The target is a flavin reductase domain FMN-binding protein from Bacillota.

Target sequence: MKELHIAQVSEKIINELPDGALLTVESNGKLNTMAIGWATLGRVWNKPILTVMVRFSRFTHDVIKNADSFTVSFSTEGKLKEIIAKCGSKSGRDIDKFKEYNLTPEYVEGIESPYIAEGDLHLVCKMVYKNTMEPELLSDEIKDRWYKDNDYHTIYYGEVVKVLKNE

Starting nanobody, numbered sequentially along its chain: QWQLVESGGGLVQAGGSLRLSCTASGFTVSIFIMGWYRQTAGNEREWVAFIFSFGETDYADSVKGRFTISRDNAKNTVYLQMNSLKPEDTAVYYCAAIVPGTDNNSWGQGTPVTVSS

Structure prediction before any mutation:
């Protein structure tokens, strides 16, 4: 596993998001992973910041709300792509995704949330902020397409403290 | 409004070929995972193929080597070329736009395919 600077991979990360990634969180003895396809990467507070979004209804919502960290694992070389594409149809409450998909958690010293070893590019993040969507601030188009059931997101801001790539 | 419209299904003899089309409106197919699923009566939908945003493809074992998924971005259309068809390929075929991390995939209405022996 090789450590990189975020600037070396930022274009690849943004281009890979339409094919999704795995968001992994561990807090208070609870570990979960879920597919995501919506994130932003930028610079806020003079830090490299990854934002991720978790709906109120997801099991990850319960795990991440008090978490100090999260990771995002990408499959730029294909091994996880099928899993990521299928994962959104099953809840972590209903299955053990680690056993079901043979996923291996790996840890970075000082970070509670593991990354998924089967990915090939990992962002290791420390939690720095969150905010819950205010529905009245959403455009009508976005609200109508994605939030008719009122299942809004909380947006989590993580400082990217490590970028890890498989050799 | 997002819509997916499948076409190209029909009756074909075993060993024959069909090409299914799926035209999208309201969104751009190249920024999503696009896929084909199929369903027989009394069973859940079975995954057939994906085409990912950068053009990589993946297939269920039962169709690998016989089916090819492709995409024409200018026409906003995804295709499933089905060759060497078998009676067990008989199903209603559904086009899907997959949004990772949601249960809110978009589906077409389906196009029936019947393969006679």
């Amino acid at each position: 596993m090789k450590e990189l600077h975020i600037a070396q991979v930022s274009e690849k990360i943004i281009n890979e998001l339409p094919d999704g990634a795995l968001l992994t969180v561990e807090s208070n003895g609870k570990l979960n992973t879920m597919a995501i396809g919506w994130a932003t990467l930028g610079r806020v507070w003079n830090k490299p910041i990854l934002t991720v979004m978790v709906r109120f209804s997801r099991f990850t919502h319960d795990v991440i709300k008090n978490a100090d960290s999260f990771t995002v694992s990408f499959s730029t070389e294909g091994k996880l792509k099928e899993i990521i594409a299928k994962c959104g149809s099953k809840s972590g409450r209903d299955i053990d995704k680690f056993k079901e998909y043979n996923l291996t958690p790996e840890y970075v010293e000082g970070i509670e949330s593991p990354y998924i070893a089967e990915g090939d590019l990992h962002l290791v993040c420390k939690m720095v902020y969150k905010n819950t969507m205010e529905p009245e601030l959403l455009s009508d188009e976005i609200k109508d397409r994605w939030y008719k059931d009122n299942d809004y997101h909380t947006i989590y801001y993580g400082e990217v403290v490590k970028v890890l790539k498989n050799e | 409004q997002w819509q997916l419209v499948e076409s190209g299904g029909g009756l074909v003899q075993a060993g024959g070929s069909l090409r299914l089309s799926c035209t999208a409106s309201g969104f751009t197919v190249s920024i999503f995972i696009m896929g084909w699923y199929r369903q027989t009566a009394g069973n859940e939908r079975e995954w057939v193929a994906f085409i990912f945003s950068f053009g990589e493809t993946d297939y269920a074992d039962s169709v690998k080597g016989r089916f090819t998924i492709s995409r024409d971005n200018a026409k906003n259309t995804v295709y499933l070329q089905m060759n060497s068809l078998k009676p067990e390929d008989t199903a209603v075929y559904y086009c899907a736009a997959i949004v990772p991390g949601t249960d809110n995939n978009s589906w077409g209405q389906g196009t029936p395919v019947t393969v006679s022996s």

All structures and outcomes here are computed rather than measured, with each effect judged by comparing predicted interfaces.

Could you say whether F52E+F54Q+P100M is a favourable change for binding the target?

Prediction: No, strongly unfavourable. In the starting nanobody, Phe52 of CDR2 rests against the target's Asp19 and Lys81, and Phe54 against the target's Asn15. Pro100 of CDR3 sits on target Gly20 and shares a main-chain hydrogen bond with target Gly37.

The mutant cannot be placed reliably on the target, so its contacts are unknown. Removing these rings plausibly strips away close packing, but no single mutation can be blamed. The starting design remains the parent, the best design so far and the one on which the next mutant is built.

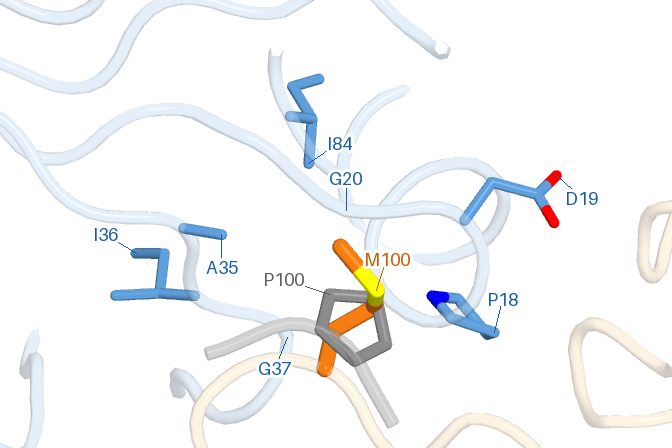
Close-up of P100M, with the old side chain in gray, the new one in orange, and target residues including Asp19, Gly20 and Gly37 in blue. Only one of the repeated predictions is pictured each time, with dashes for its possible hydrogen bonds; the text follows the consensus of the predictions, so the two can differ.

Would you label the T102E mutant a gain, a loss or neutral for binding?

Prediction: Gain. Thr102 in CDR3 only grazes the target's Arg58 and Gly88. The longer glutamate lies against target Trp38 and forms a salt bridge with target Arg55, while the binder's Pro100 picks up contact with target Asp19. Glutamate probably suits this spot because its carbon stem can cover an aromatic ring as its tip reaches a positive charge. T102E is carried forward.

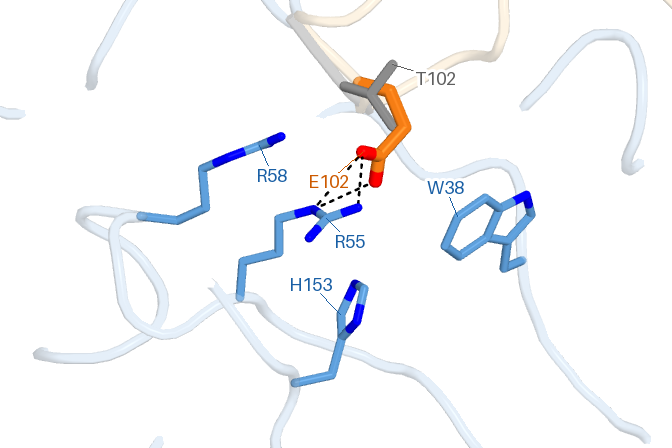
T102E beside the target's Trp38, Arg55, Arg58 and His153.

Does F52D+V99S+N104D improve recognition of the target?

Prediction: No, recognition worsens greatly. In CDR2, Asp52 makes a salt bridge with target Lys81 but brings its negative charge close to target Asp19. In CDR3, Val99 had nestled against the target's Trp38 and Trp146, whereas Ser99 hardly reaches the latter. Asp104 turns a faint contact with target Arg145 into a salt bridge.

Elsewhere, the binder's Phe54 gains contact with target Glu16, and its Pro100 leaves target Asp19. The new charge pairs apparently cannot offset the lost packing and added repulsion, though the mutations cannot be separated here. The parent is kept.

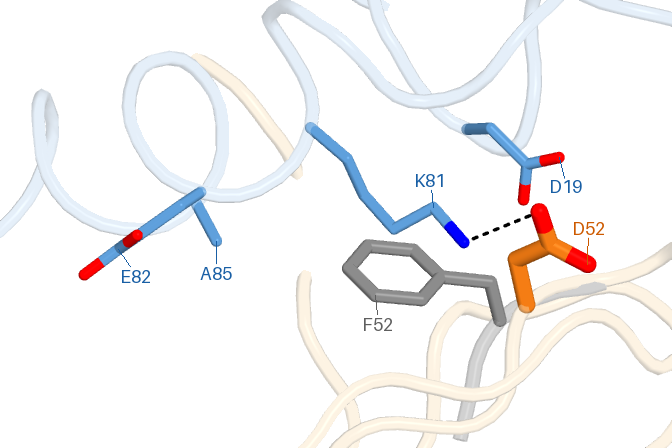
F52D among the target's Asp19, Lys81, Glu82 and Ala85.

Is F52S on its own a favourable change for binding?

Prediction: No, highly unfavourable. The CDR2 phenylalanine lies across the target's Asp19 and Lys81, and serine is too short to do more than brush them. The binder's Phe50 also loses its contact with target Lys86. Serine adds no charge, so the likely cause is the missing ring: even charged target residues offer carbon surface for an aromatic side chain to cover. Phe52 stays.

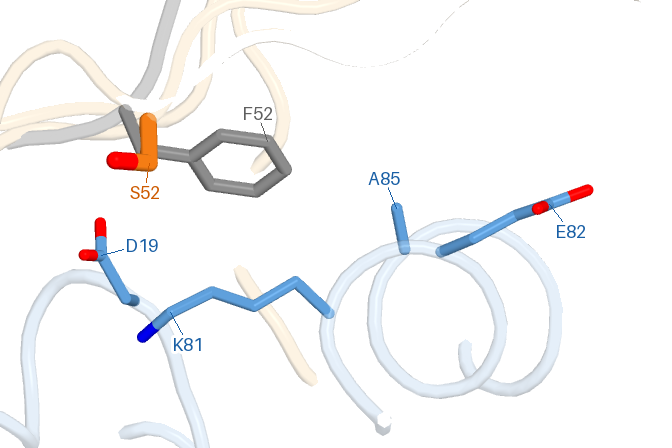
F52S with target residues Asp19, Lys81, Glu82 and Ala85.

How would you label N104D alone for binding: gain, loss or neutral?

Prediction: Neutral. Asn104 in CDR3 makes only marginal contact with target Arg145, and Asp104 finds no lasting partner. The salt bridge seen in the triple mutant does not recur. That earlier loss therefore more likely came from the mutations at binder positions 52 and 99. N104D is not retained.

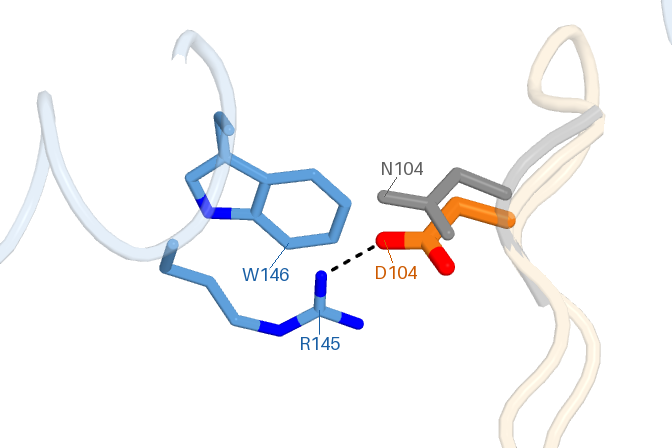
N104D shown with the target's Arg145 and Trp146.

Does F54R confer better recognition of the target?

Prediction: Yes, recognition improves. Phe54 in CDR2 leans on target Asn15, while Arg54 instead uses its backbone to hydrogen-bond with target Asp19. A backbone bond does not itself require arginine, so it may be only part of the explanation. The positive side chain plausibly also complements the acidic patch formed by the target's Glu16 and Asp19. F54R joins T102E in the parent.

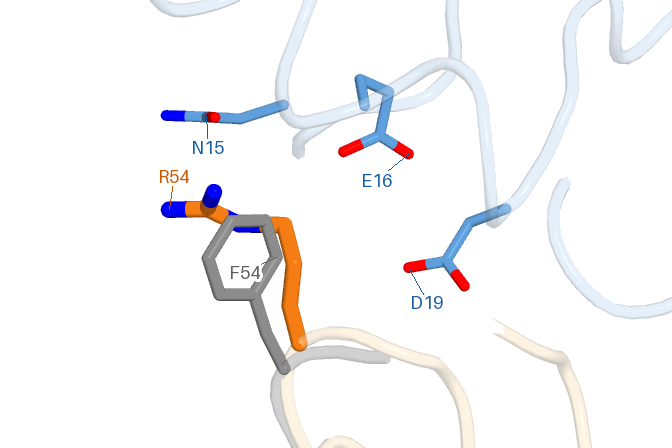
F54R near the target's Asn15, Glu16 and Asp19.

Would you call E56A+P100L+G101Q favourable for binding?

Prediction: No, very unfavourable. Glu56 in CDR2 only skims target Lys81, and alanine has no consistent contact. In CDR3, Leu100 presses against the target's Asp19, Gly37 and Ile84, but lacks proline's contact with target Gly20 and its main-chain bond to Gly37. Gln101 trades glycine's backbone bond to target Arg58 for hydrogen bonds to the target backbone at Gly37, Trp38 and Met53, and also lies against Trp38.

The binder's Ile98 gains contact with target Ala85, but its Val99 leaves target Trp38 and its Arg54 loses the bond to target Asp19. Larger side chains may be distorting a closely fitted Pro-Gly segment. None of these mutations is kept.

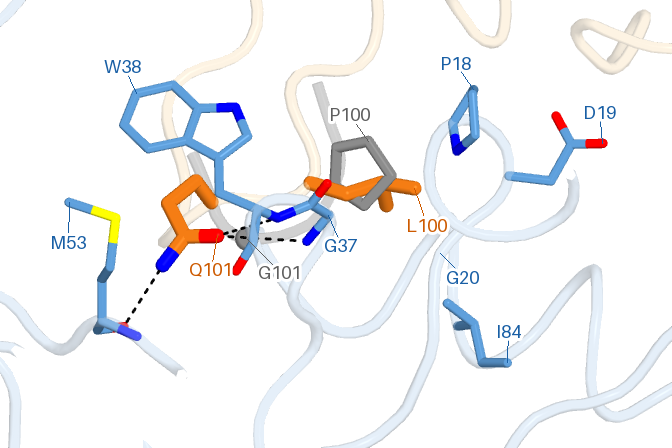
P100L+G101Q among target residues including Asp19, Gly37, Trp38, Met53 and Ile84.

Is the S53T mutant a gain, a loss or neutral with respect to binding?

Prediction: Neutral. Ser53 in CDR2 hydrogen-bonds to target Asp19 through its backbone and its hydroxyl. Threonine preserves this arrangement and adds packing against the target's Pro18 and Asp19, while the binder's Arg54 loses its backbone bond to Asp19. The shared hydroxyl probably explains why either residue serves. The parent keeps serine.

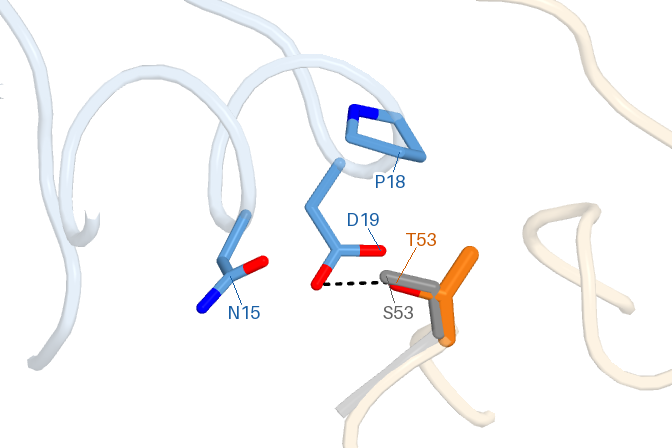
S53T beside the target's Asn15, Pro18 and Asp19.

Does P100R improve recognition of the target?

Prediction: No, recognition worsens sharply. Arginine at this CDR3 position keeps the contact with target Gly20 and the main-chain bond to target Gly37. It also reaches the target's Ile36, Ile84 and Ala85 and hydrogen-bonds to the target backbone at Ile84, Ala85 and Cys87. However, proline's contact with target Asp19 disappears, as do the bonds from binder Arg54 to target Asp19 and from binder Asp103 to target Ser89.

Added contacts need not mean a better fit. Proline may hold the loop in shape, and tucking a bulky charge against nonpolar residues is probably costly. Pro100 stays.

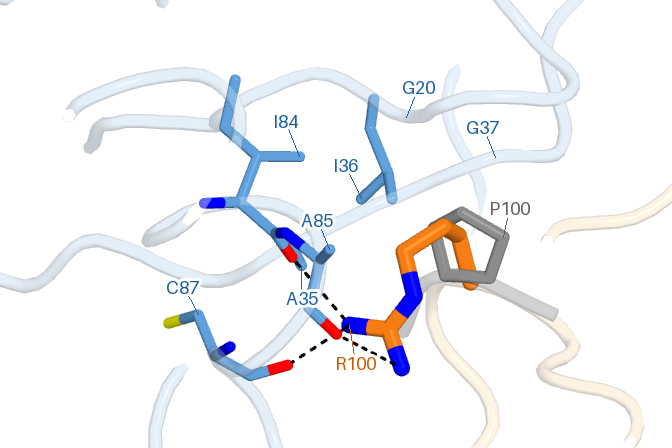
P100R with target residues including Gly20, Ile36, Gly37, Ile84, Ala85 and Cys87.

Could you say whether D103E favours binding?

Prediction: Neutral, neither favourable nor harmful. Asp103 in CDR3 forms a salt bridge with target Arg58, rests on target Ser89 and hydrogen-bonds to that serine's backbone. Glutamate, one carbon longer, only brushes the target's Arg58, Gly88 and Ser89. The contacts do not explain why this costs so little. The parent is unchanged.

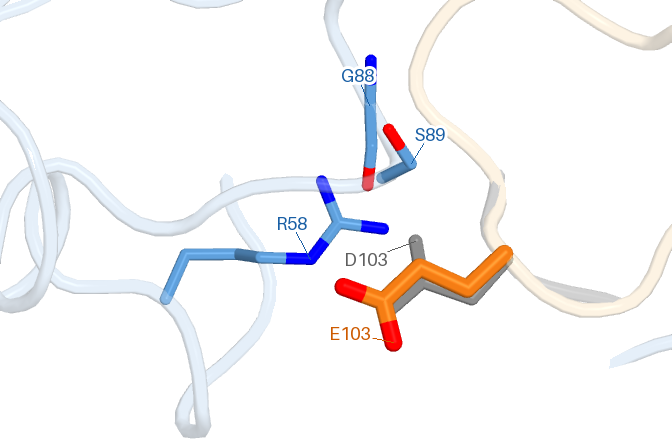
D103E near the target's Arg58, Gly88 and Ser89.

Which label fits the effect of E102V on binding: gain, loss or neutral?

Prediction: Loss. Valine in this CDR3 position still meets target Trp38 and adds target Trp146, but it cannot form the salt bridge with target Arg55. The binder's Arg54 and Asp103 also lose their hydrogen bonds to target Asp19 and Ser89, respectively. Glutamate outranks both threonine and valine here, suggesting that reach and negative charge matter more than extra nonpolar contact. Glu102 is retained.

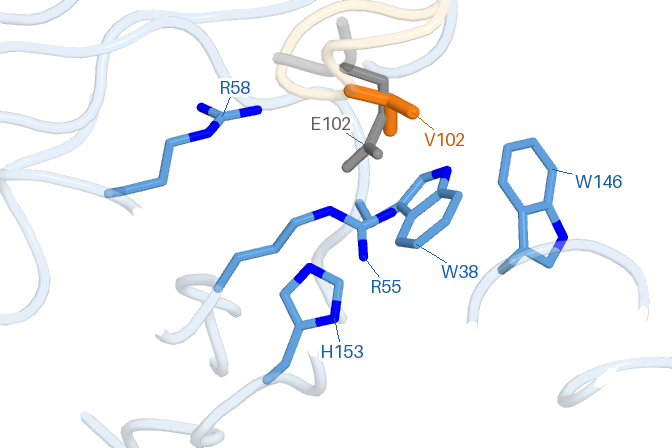
E102V among the target's Trp38, Arg55, Arg58, Trp146 and His153.

Does I31T+F52Y+D58S confer improved recognition of the target?

Prediction: Yes, recognition improves. Position 31 in CDR1 only grazes target Pro18 with either side chain. In CDR2, Tyr52 keeps a ring against the target's Asp19 and Lys81, gives up the parent's contact with target Ala85, and adds a hydrogen bond to the backbone of target Glu82. Ser58 removes a binder negative charge that sat near that same glutamate.

The binder's Pro100 also settles against target Gly37, while its Asp103 loses the bond to target Ser89. The new hydroxyl bond and the relief of repulsion are both plausible contributors, but neither is tested alone. All three mutations pass into the parent.

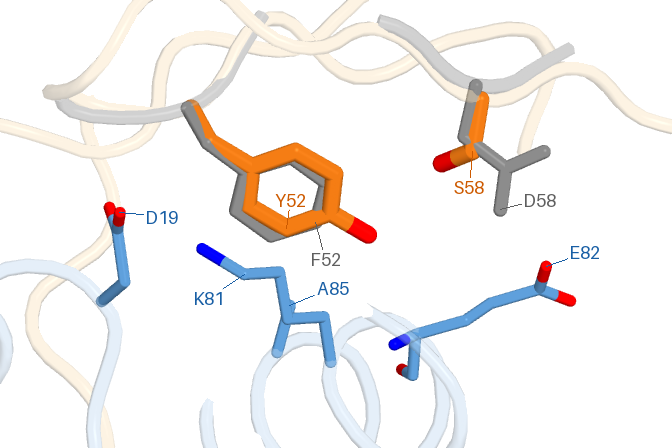
F52Y+D58S with the target's Asp19, Lys81, Glu82 and Ala85.

Is I98L a favourable change for binding the target?

Prediction: Neutral, neither helpful nor harmful. Isoleucine and leucine at this CDR3 position both make only glancing contact with target Ala85, so moving the side chain's branch probably changes little. The binder's Ser58 gains contact with target Glu82, and its Ser106 loses a hydrogen bond to target Arg145. Ile98 stays.

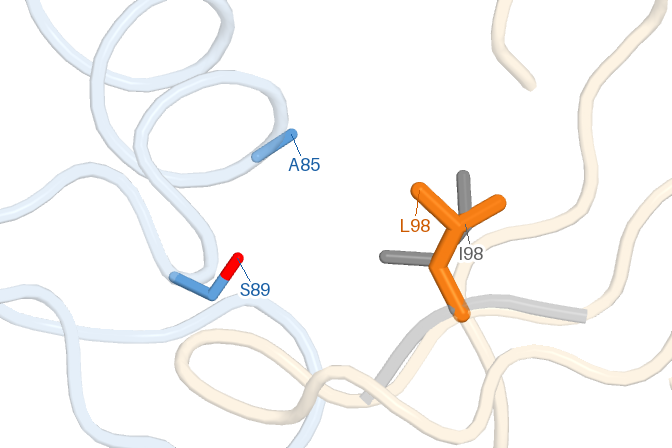
I98L shown with the target's Ala85 and Ser89.

Would you label Y52I+P100D+N104F a gain, a loss or neutral for binding?

Prediction: Loss, and a large one. In the parent, Tyr52 of CDR2 covers the target's Asp19 and Lys81, Pro100 of CDR3 fits against the target's Pro18, Asp19, Gly20 and Gly37, and binder Asn104 has no stable partner. The mutant has no dependable modelled placement from which to read new contacts. Losing the aromatic ring and the proline is a likely cause, given F52S and P100R, though a role for N104F cannot be excluded. The parent stands.

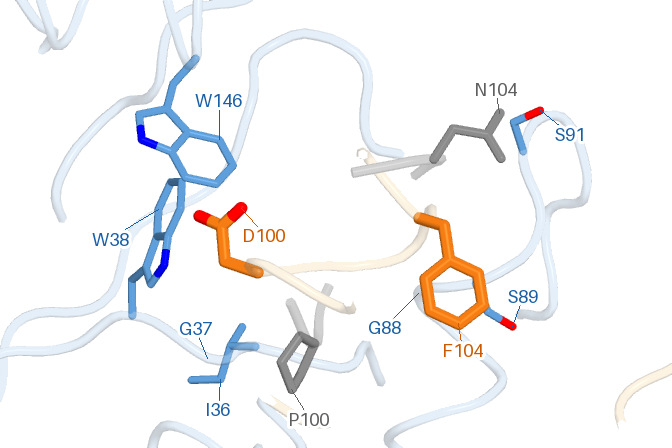
P100D+N104F, with the mutant laid onto the parent's pose, near target residues including Gly37, Trp38, Ser89 and Trp146.

Does S53T improve recognition now that the parent carries Tyr52?

Prediction: No, recognition is essentially unaffected. Threonine again preserves this CDR2 position's hydrogen bonding to target Asp19 and adds packing on the target's Pro18 and Asp19. This time the neighbouring binder Tyr52 loses its bond to the backbone of target Glu82. In both settings, the extra methyl group may gain about as much as it disturbs. Ser53 is kept.

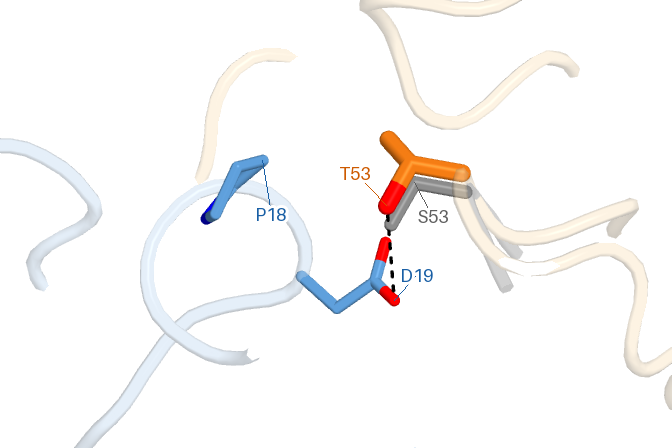
S53T beside the target's Pro18 and Asp19.

Would you expect S106D to be favourable for binding?

Prediction: Neutral, with no clear benefit or harm. Ser106 in CDR3 hydrogen-bonds to target Arg145, and aspartate converts that link into a salt bridge. A charged group pays more to shed its water, which may cancel the added attraction. The mutation is not carried forward.

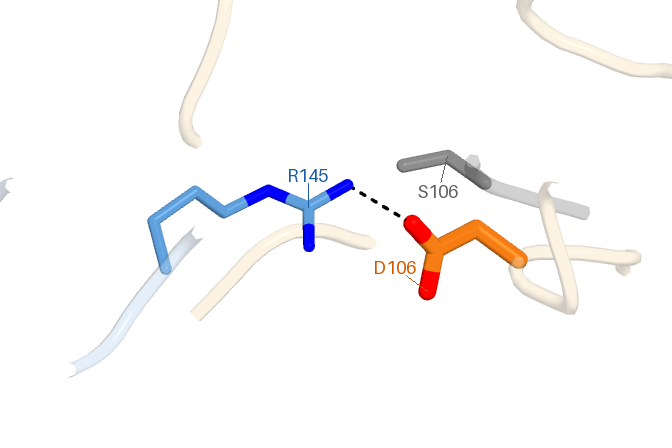
S106D with the target's Arg145.

Is F50Y a gain, a loss or neutral for binding?

Prediction: Neutral. Phe50 in CDR2 lies against the target's Ala85 and Lys86, and tyrosine does the same. The ring appears to do the work, since the added hydroxyl finds no hydrogen-bond partner on the target. The parent keeps Phe50.

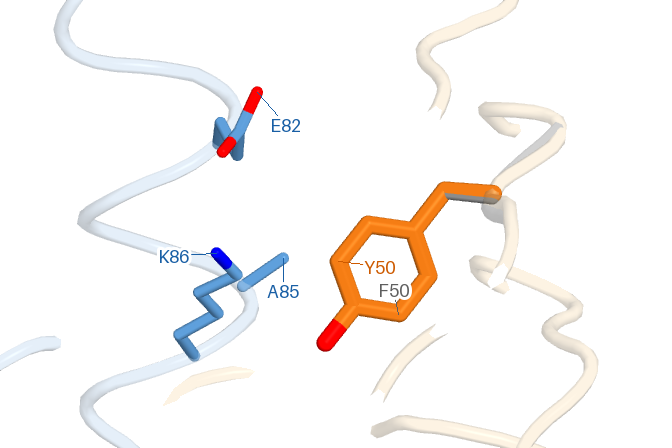
F50Y near the target's Glu82, Ala85 and Lys86.

The best design overall carries I31T+F52Y+F54R+D58S+T102E. It is predicted to bind far better than the starting nanobody, and its interface is modelled with confidence.

Final sequence: QWQLVESGGGLVQAGGSLRLSCTASGFTVSTFIMGWYRQTAGNEREWVAFIYSRGETSYADSVKGRFTISRDNAKNTVYLQMNSLKPEDTAVYYCAAIVPGEDNNSWGQGTPVTVSS

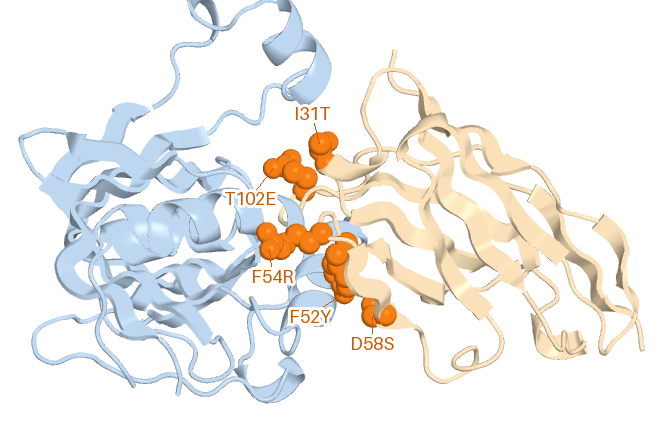
The whole final complex, with the target in pale blue, the binder in pale orange and the side chains that differ from the start as orange spheres.

In CDR2, the predictions favour an aromatic ring at position 52 over the target's Asp19 and Lys81, with tyrosine in the best design. Serine or threonine at binder position 53 supplies a hydroxyl for target Asp19, and either phenylalanine or tyrosine at position 50 covers the target's Ala85 and Lys86. Arginine is preferred to phenylalanine at binder position 54. In the final model it forms a salt bridge with target Glu16, as binder Glu56 does with target Lys81.

In CDR3, they favour proline at position 100, fitted against the target's Gly20 and Gly37, and glutamate at 102, spanning the target's Trp38 and Arg55. The binder's Val99 and Gly101 look worth keeping, although they were changed only alongside other residues. Its Trp2, Ile33 and Trp47 provide further packing but were never varied.

The predictions weigh against a small side chain at binder position 52, replacing Pro100, and a short uncharged residue at 102. More tentatively, they disfavour acidic side chains next to the target's Asp19 or Glu82. The single swaps tried at binder positions 98, 103, 104 and 106 make little predicted difference, and extra hydrogen bonds or salt bridges do not appear to compensate for losing the aromatic ring at 52 or the proline at 100.